Biochemist: The target is a DUF4248 domain-containing protein from Prevotellaceae: MPTLRPYTSMSRTRLAQLYCPDVTPRHAWRTLKAWMDRCRPLLARLRSLGYDGRQRILSPAMVAAIAEYLGEP

The starting binder is a nanobody: QVQLVESGGGLVQPGGSLRLSCAASGFTFRDFPMTWVRQAPGKGPEWIATISKDGITEYDDSTKGRFTISRDNAKNTLYLQMTSLKPEDTALYYCAKLGLFRRGRIYLEYGYRGPGTQVTVSS

Backbone model:
Amino acid sequence: MPTLRPYTSMSRTRLAQLYCPDVTPRHAWRTLKAWMDRCRPLLARLRSLGYDGRQRILSPAMVAAIAEYLGEP
Amino acid sequence: QVQLVESGGGLVQPGGSLRLSCAASGFTFRDFPMTWVRQAPGKGPEWIATISKDGITEYDDSTKGRFTISRDNAKNTLYLQMTSLKPEDTALYYCAKLGLFRRGRIYLEYGYRGPGTQVTVSS
């Protein structure tokens, strides 16, 4: 299994492709965003880290929070 | 298998306090975020608070400042300290381990939860 690197910034599209490798990057992001939007605790955590939904690049802390709450890809 | 058992509920007057507990087993408790959710009759589930594996807390605005989530990893126990209780807080309270990404799917429900403990706030 590929290992996620939570201490490195990552584009939202690249992270989404780790979760959804068999679709286009845009579809992968749309899918990951839908999962994130349905997880109130994750959204609250991301917002406390400065997330506003406009970031193309996720901070290491944001990537780590996504992997903690949704599970590693 | 994951098992969660809540306790500490009861009947309390407005303005009162309660401390809820959730005993966890069947998984490595310290490695996972843990969540409190409540459900009143005729309503959908309402997220209250979550605590990360590293102890970072997040609260829904409706309970922020009145409720405190905490965890004791040595005892595999999650807590919810409730103060300034209102009749609107009347609900079944349950702890949850969030669903995980499995077999190419993601389970976004509170799929690992206990039976809950009833909190009733009434005069």

Where do they meet?

Structural biologist: On a mostly helical site. Numbering sequentially along each chain, the binder's CDR3 covers target W35 and L70, while CDR1 and CDR2 meet target E68 and Y69. CDR2 and the framework also lie along the target's R40 to S48 stretch. Every structure and binding outcome here is a prediction, with no measurement behind it.

Biochemist: Take the starting binder as the reference. What does K53S do in CDR2?

Structural biologist: K53 rests against target E68 and makes a backbone hydrogen bond to it. The edit is predicted to diminish binding. Serine keeps that bond and adds another to E68. Elsewhere, binder E109 gains a salt bridge to target R38, and binder W47 leaves target A44. Lysine's length or positive charge may suit the acidic E68 better.

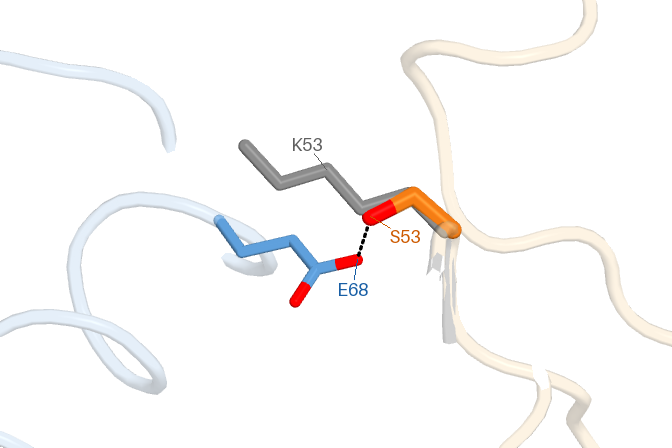
K53S beside target E68, with the old side chain gray, the new one orange and target residues blue. Only one of the repeated predictions is pictured each time, with dashes for its possible hydrogen bonds; the description keeps to bonds found in a majority of the models.

Biochemist: What about P33I with F101Y?

Structural biologist: P33 in CDR1 touches target E68 and Y69. F101 in CDR3 contacts target Y19, W35 and P73, and its backbone hydrogen-bonds to that of target L70. This variant is less likely to bind, by the model. It cannot be placed reliably, and neither edit can be singled out.

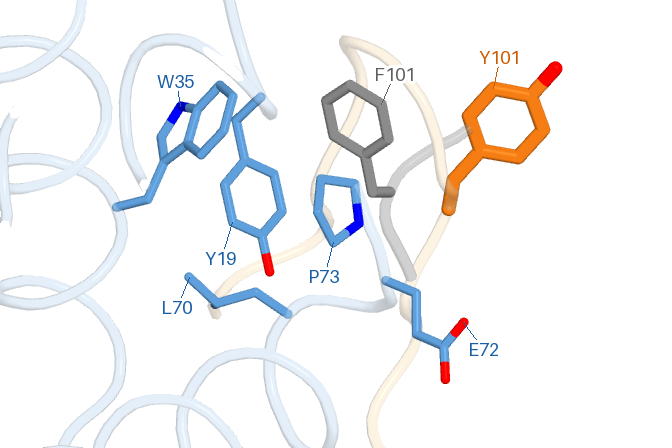
F101Y among target Y19, W35, L70 and P73.

Biochemist: And K53D with I106S?

Structural biologist: K53 sits against target E68, and I106 in CDR3 against target W35 and L70. The pair is predicted to diminish binding greatly, leaving no dependable pose. Aspartate could repel E68, and serine could give up hydrophobic contact. Either or both may be responsible.

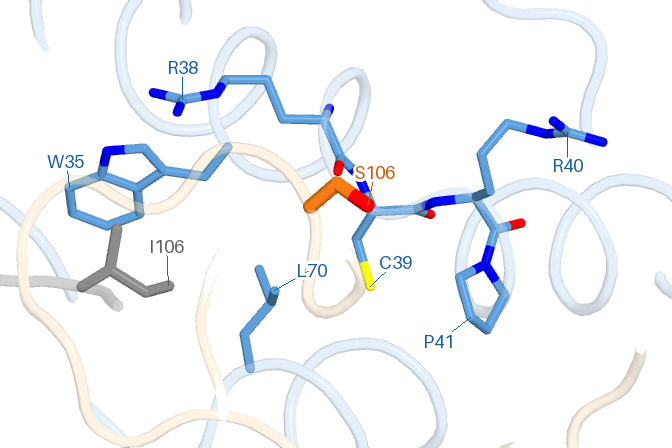
I106S laid onto the reference pose, near target W35, R38 and L70.

Biochemist: Suppose K53D comes with L100M instead?

Structural biologist: While K53 contacts target E68, L100 in CDR3 only grazes target L70 and G71. By the model, binding becomes far less likely, and the binder's position is uncertain. Suspicion falls on the shared K53D and its charge reversal, though that edit is not isolated.

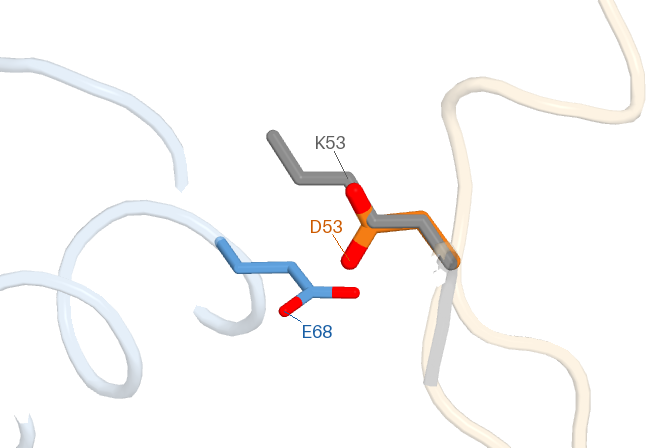
K53D laid onto the reference pose, beside target E68.

Biochemist: How do L100Y and F101Y fare together?

Structural biologist: L100 skims target L70 and G71, while F101 lies against target Y19, W35 and P73. Predicted binding is about unchanged, so the reference stays. Y100 just brushes L70, and Y101 has no stable contact. The phenylalanine's contacts may be dispensable, unless Y100 somehow compensates.

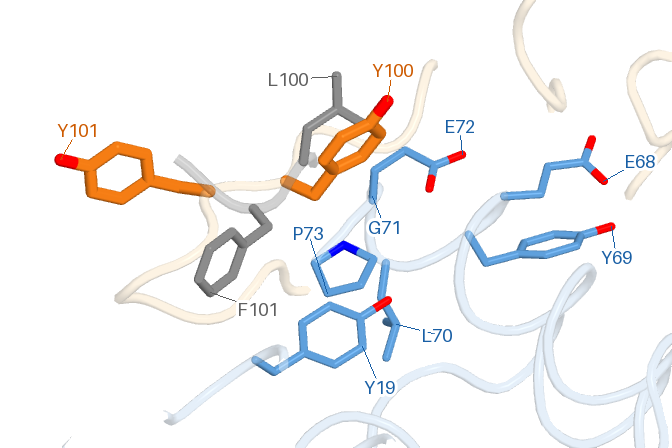
L100Y and F101Y near target Y19, L70, G71 and P73.

Biochemist: What happens with E58D in CDR2?

Structural biologist: E58 lies against target A44 and R45 and hydrogen-bonds to target S48. Shortening it is predicted to boost binding, and this variant becomes the reference. D58 still touches A44 and R45 and now forms a salt bridge with R45. One less methylene probably positions the carboxylate better for the arginine.

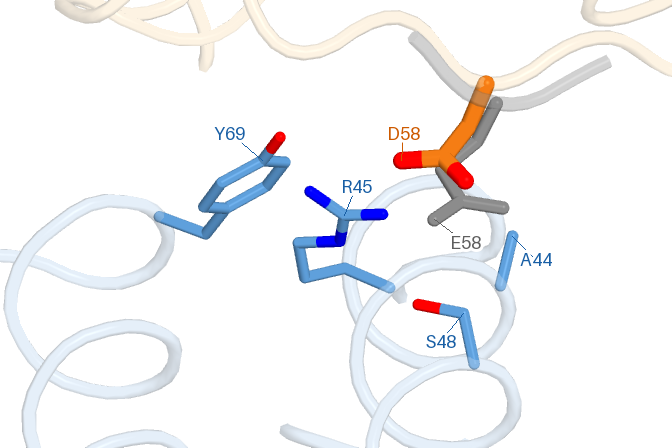
E58D with target A44, R45 and S48.

Biochemist: And R103G in CDR3?

Structural biologist: R103 has no lasting contact with the target. The variant is far less likely to bind, by the model. Glycine makes no contact either, so the interface offers no explanation. Its flexibility might unsettle the loop.

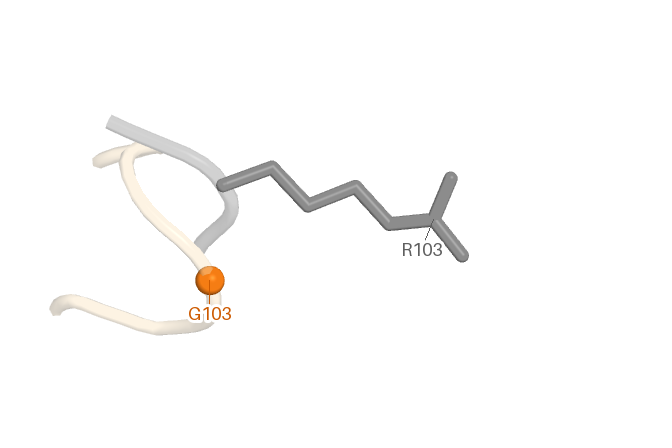
R103G, with no target residue close enough to draw.

Biochemist: What comes of I106V with L108P?

Structural biologist: Both CDR3 residues touch target W35, with I106 also reaching target L70 and L108 reaching target R38. Together the edits are predicted to boost binding, and both join E58D in the reference. V106 keeps only W35, and P108 has no consistent contact, so the contacts don't account for the gain. Proline may stiffen the loop usefully, but the credit belongs to the pair.

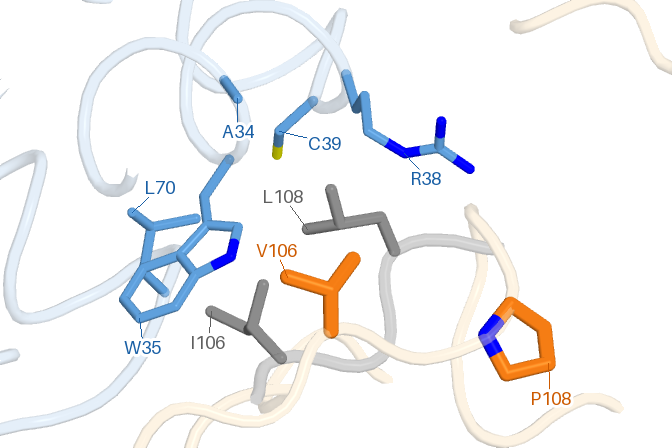
I106V and L108P near target W35, R38 and L70.

Biochemist: How about L98V, also in CDR3?

Structural biologist: In this reference, L98 spans target P41 and Y69. Valine is predicted to diminish binding sharply. It keeps Y69 but loses P41, and binder S52 also comes away from Y69. Leucine's reach seems necessary to fill this hydrophobic space.

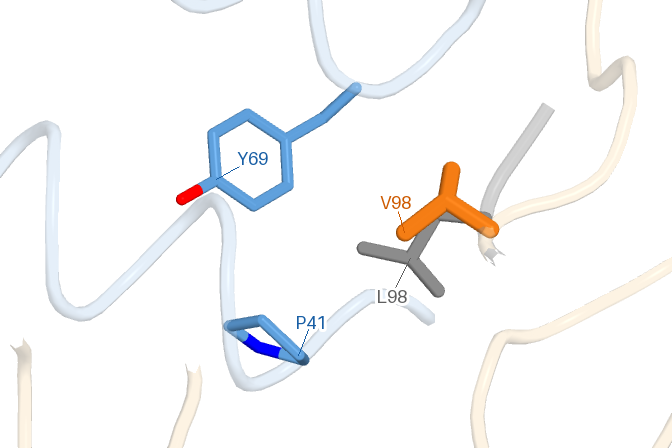
L98V with target P41 and Y69.

Biochemist: What does G104I do?

Structural biologist: G104, in CDR3, doesn't engage the target consistently. With isoleucine there, the model makes binding less likely. The new side chain finds no stable partner, and binder S52 loses target Y69. A branched residue may distort the loop.

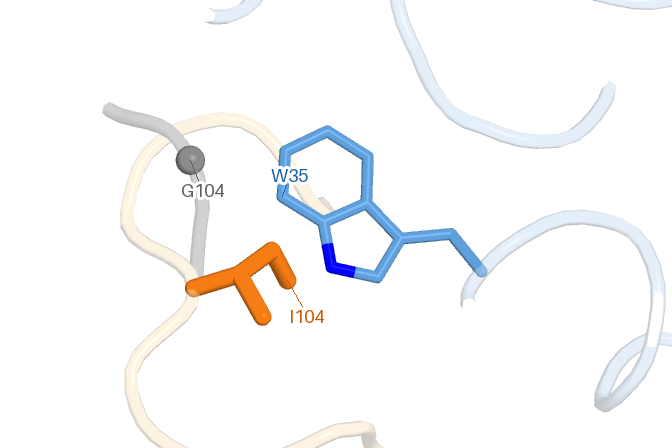
G104I near target W35.

Biochemist: And G104E?

Structural biologist: It replaces the same unengaged glycine, and the variant is about as likely to bind as the reference, by the model, so G104 stays. Glutamate also finds no partner, and binder S52 again loses target Y69. That loss alone therefore cannot explain the isoleucine result. The loop may simply accept a flexible polar side chain more readily than a β-branched hydrophobic one.

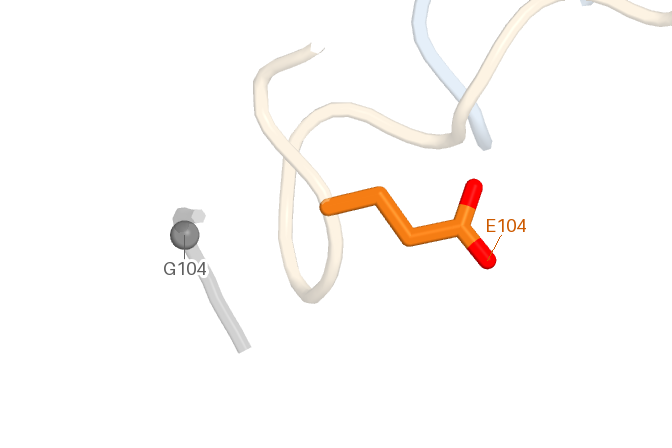
G104E, with the reference laid onto the new pose and no target residue close enough to draw.

Biochemist: What about P33N?

Structural biologist: P33 nestles against target E68 and Y69. The model rates this variant far less likely to bind and gives it no trustworthy pose. Proline's compact, rigid ring probably suits the tyrosine and shapes CDR1, which would also fit the earlier variant containing P33I.

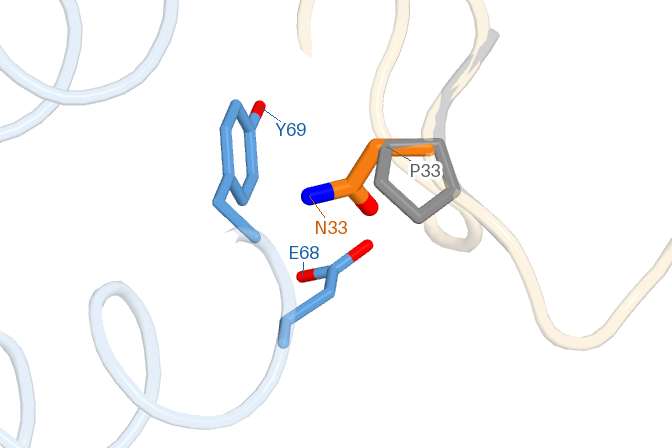
P33N laid onto the reference pose, beside target E68 and Y69.

Biochemist: And S52M in CDR2?

Structural biologist: S52 touches target Y69. Methionine is predicted to diminish binding severely, and no clear docking arrangement emerges. Since G104E loses that contact at no evident cost, crowding by the larger side chain is the likelier cause.

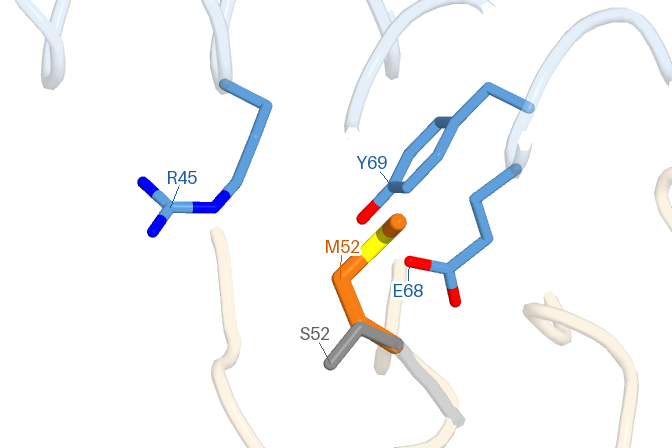
S52M laid onto the reference pose, near target R45, E68 and Y69.

Biochemist: How does I56F fare?

Structural biologist: I56, in CDR2, leans on target R45. This variant is more likely to bind, by the model, and becomes the reference. F56 has the same partner. Its flat aromatic face may cover the arginine better, perhaps through a cation–π interaction.

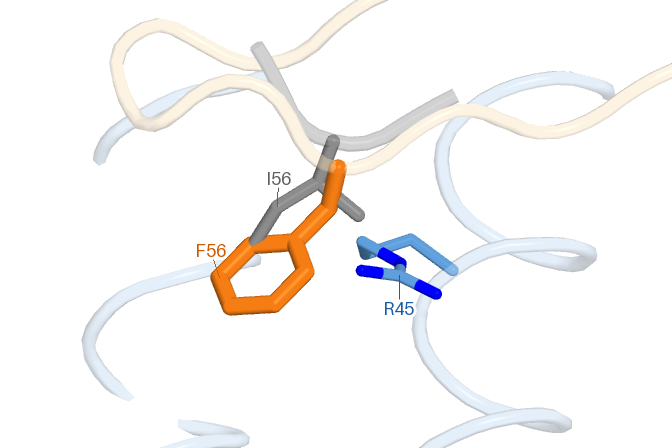
I56F beside target R45.

Biochemist: What about D31G in CDR1?

Structural biologist: D31 has no regular partner on the target. Predicted binding holds about level, and the edit is not carried forward. Glycine has no partner either, suggesting that this side chain contributes little.

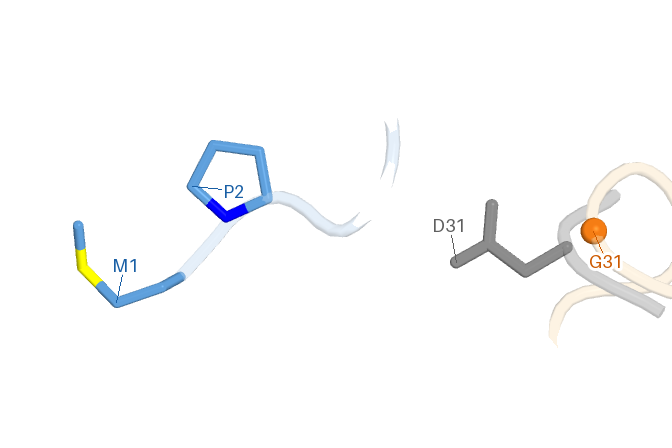
D31G near target M1 and P2.

Biochemist: And K53F?

Structural biologist: K53 still lies against target E68, with its backbone hydrogen bond. Phenylalanine is predicted to diminish binding greatly, and the binder has no convincing placement. The ring may be too bulky here. Every replacement tried also removes the positive charge beside E68, a plausible common cause.

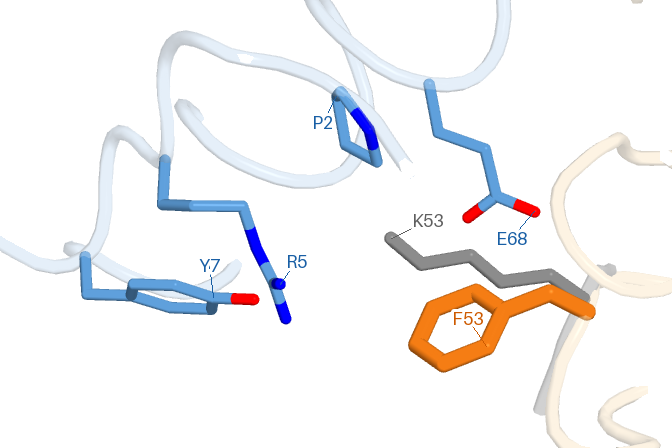
K53F laid onto the reference pose, near target P2, R5, Y7 and E68.

Biochemist: What does Y110N do in CDR3?

Structural biologist: Y110 rests on target P41 in the reference. Binding is far less likely with asparagine, by the model. N110 has no sustained target contact. Aromatic rings sit well against proline, and a short polar amide probably cannot replace that surface.

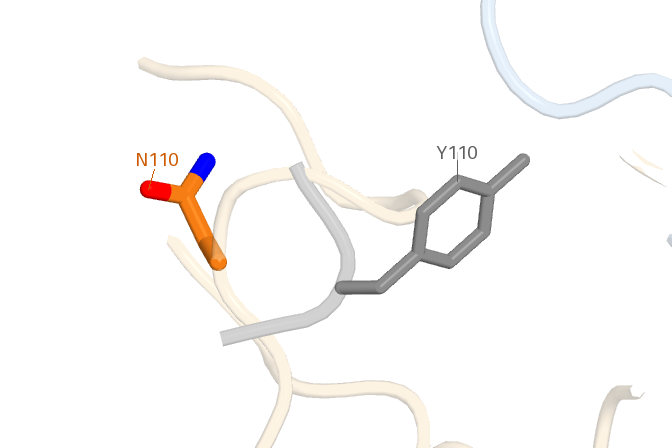
Y110N, with the reference laid onto the new pose and no target residue close enough to draw.

Biochemist: And R105F?

Structural biologist: R105, in CDR3, only brushes target W35. The edit is predicted to diminish binding steeply. F105 makes no stable contact, but losing so light a touch hardly explains the drop. As with binder R103, the arginine may matter through its charge or the loop's shape.

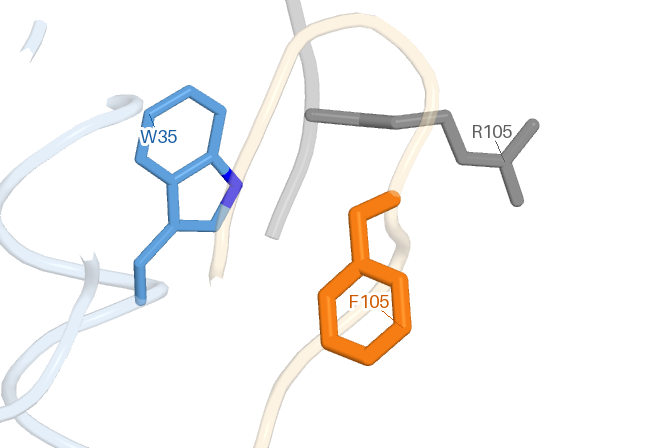
R105F near target W35.

Biochemist: Which design comes out best overall?

Structural biologist: The one carrying I56F, E58D, I106V and L108P: QVQLVESGGGLVQPGGSLRLSCAASGFTFRDFPMTWVRQAPGKGPEWIATISKDGFTDYDDSTKGRFTISRDNAKNTLYLQMTSLKPEDTALYYCAKLGLFRRGRVYPEYGYRGPGTQVTVSS

By the model, it is far more likely to bind than the starting nanobody, although its interface is predicted with only moderate confidence.

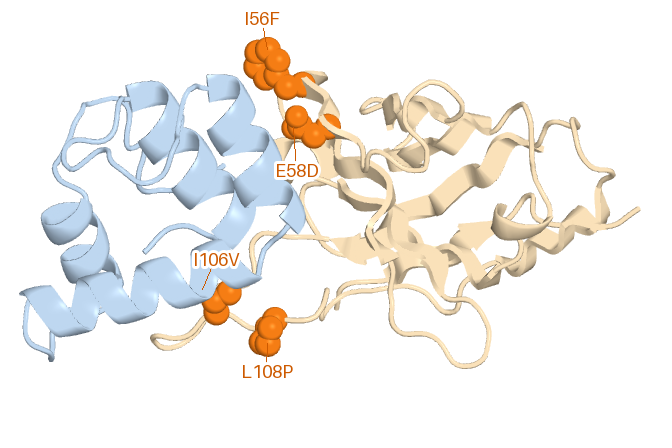
The final complex, with the target pale blue, the binder pale orange and the side chains changed by I56F, E58D, I106V and L108P as orange spheres.

Biochemist: So what does this target want from a binder?

Structural biologist: The predictions favor snug, largely nonpolar cover over target P41 and Y69. That means proline at binder position 33, leucine at 98 and tyrosine at 110, with a small residue at 52. Binder W47 and T50 contact the same patch, though no edit probes them.

Around that center, they favor complementary partners for the target's charges. Target R45 takes an aromatic ring at binder position 56 and a short acid at 58, and target E68 suits lysine at 53. Binder D60 and E109, also unedited, form salt bridges with target R40 and R38 respectively.

The patch around target W35, covered by binder F101 and V106, seems more forgiving of lost contacts, and valine at 106 is favored together with proline at 108. On the binder, the predictions argue against adding bulk at 52, replacing P33 or K53, shortening L98 or Y110, and putting isoleucine at 104. They also favor keeping R103 and R105, even though these CDR3 arginines make little or no contact with the target.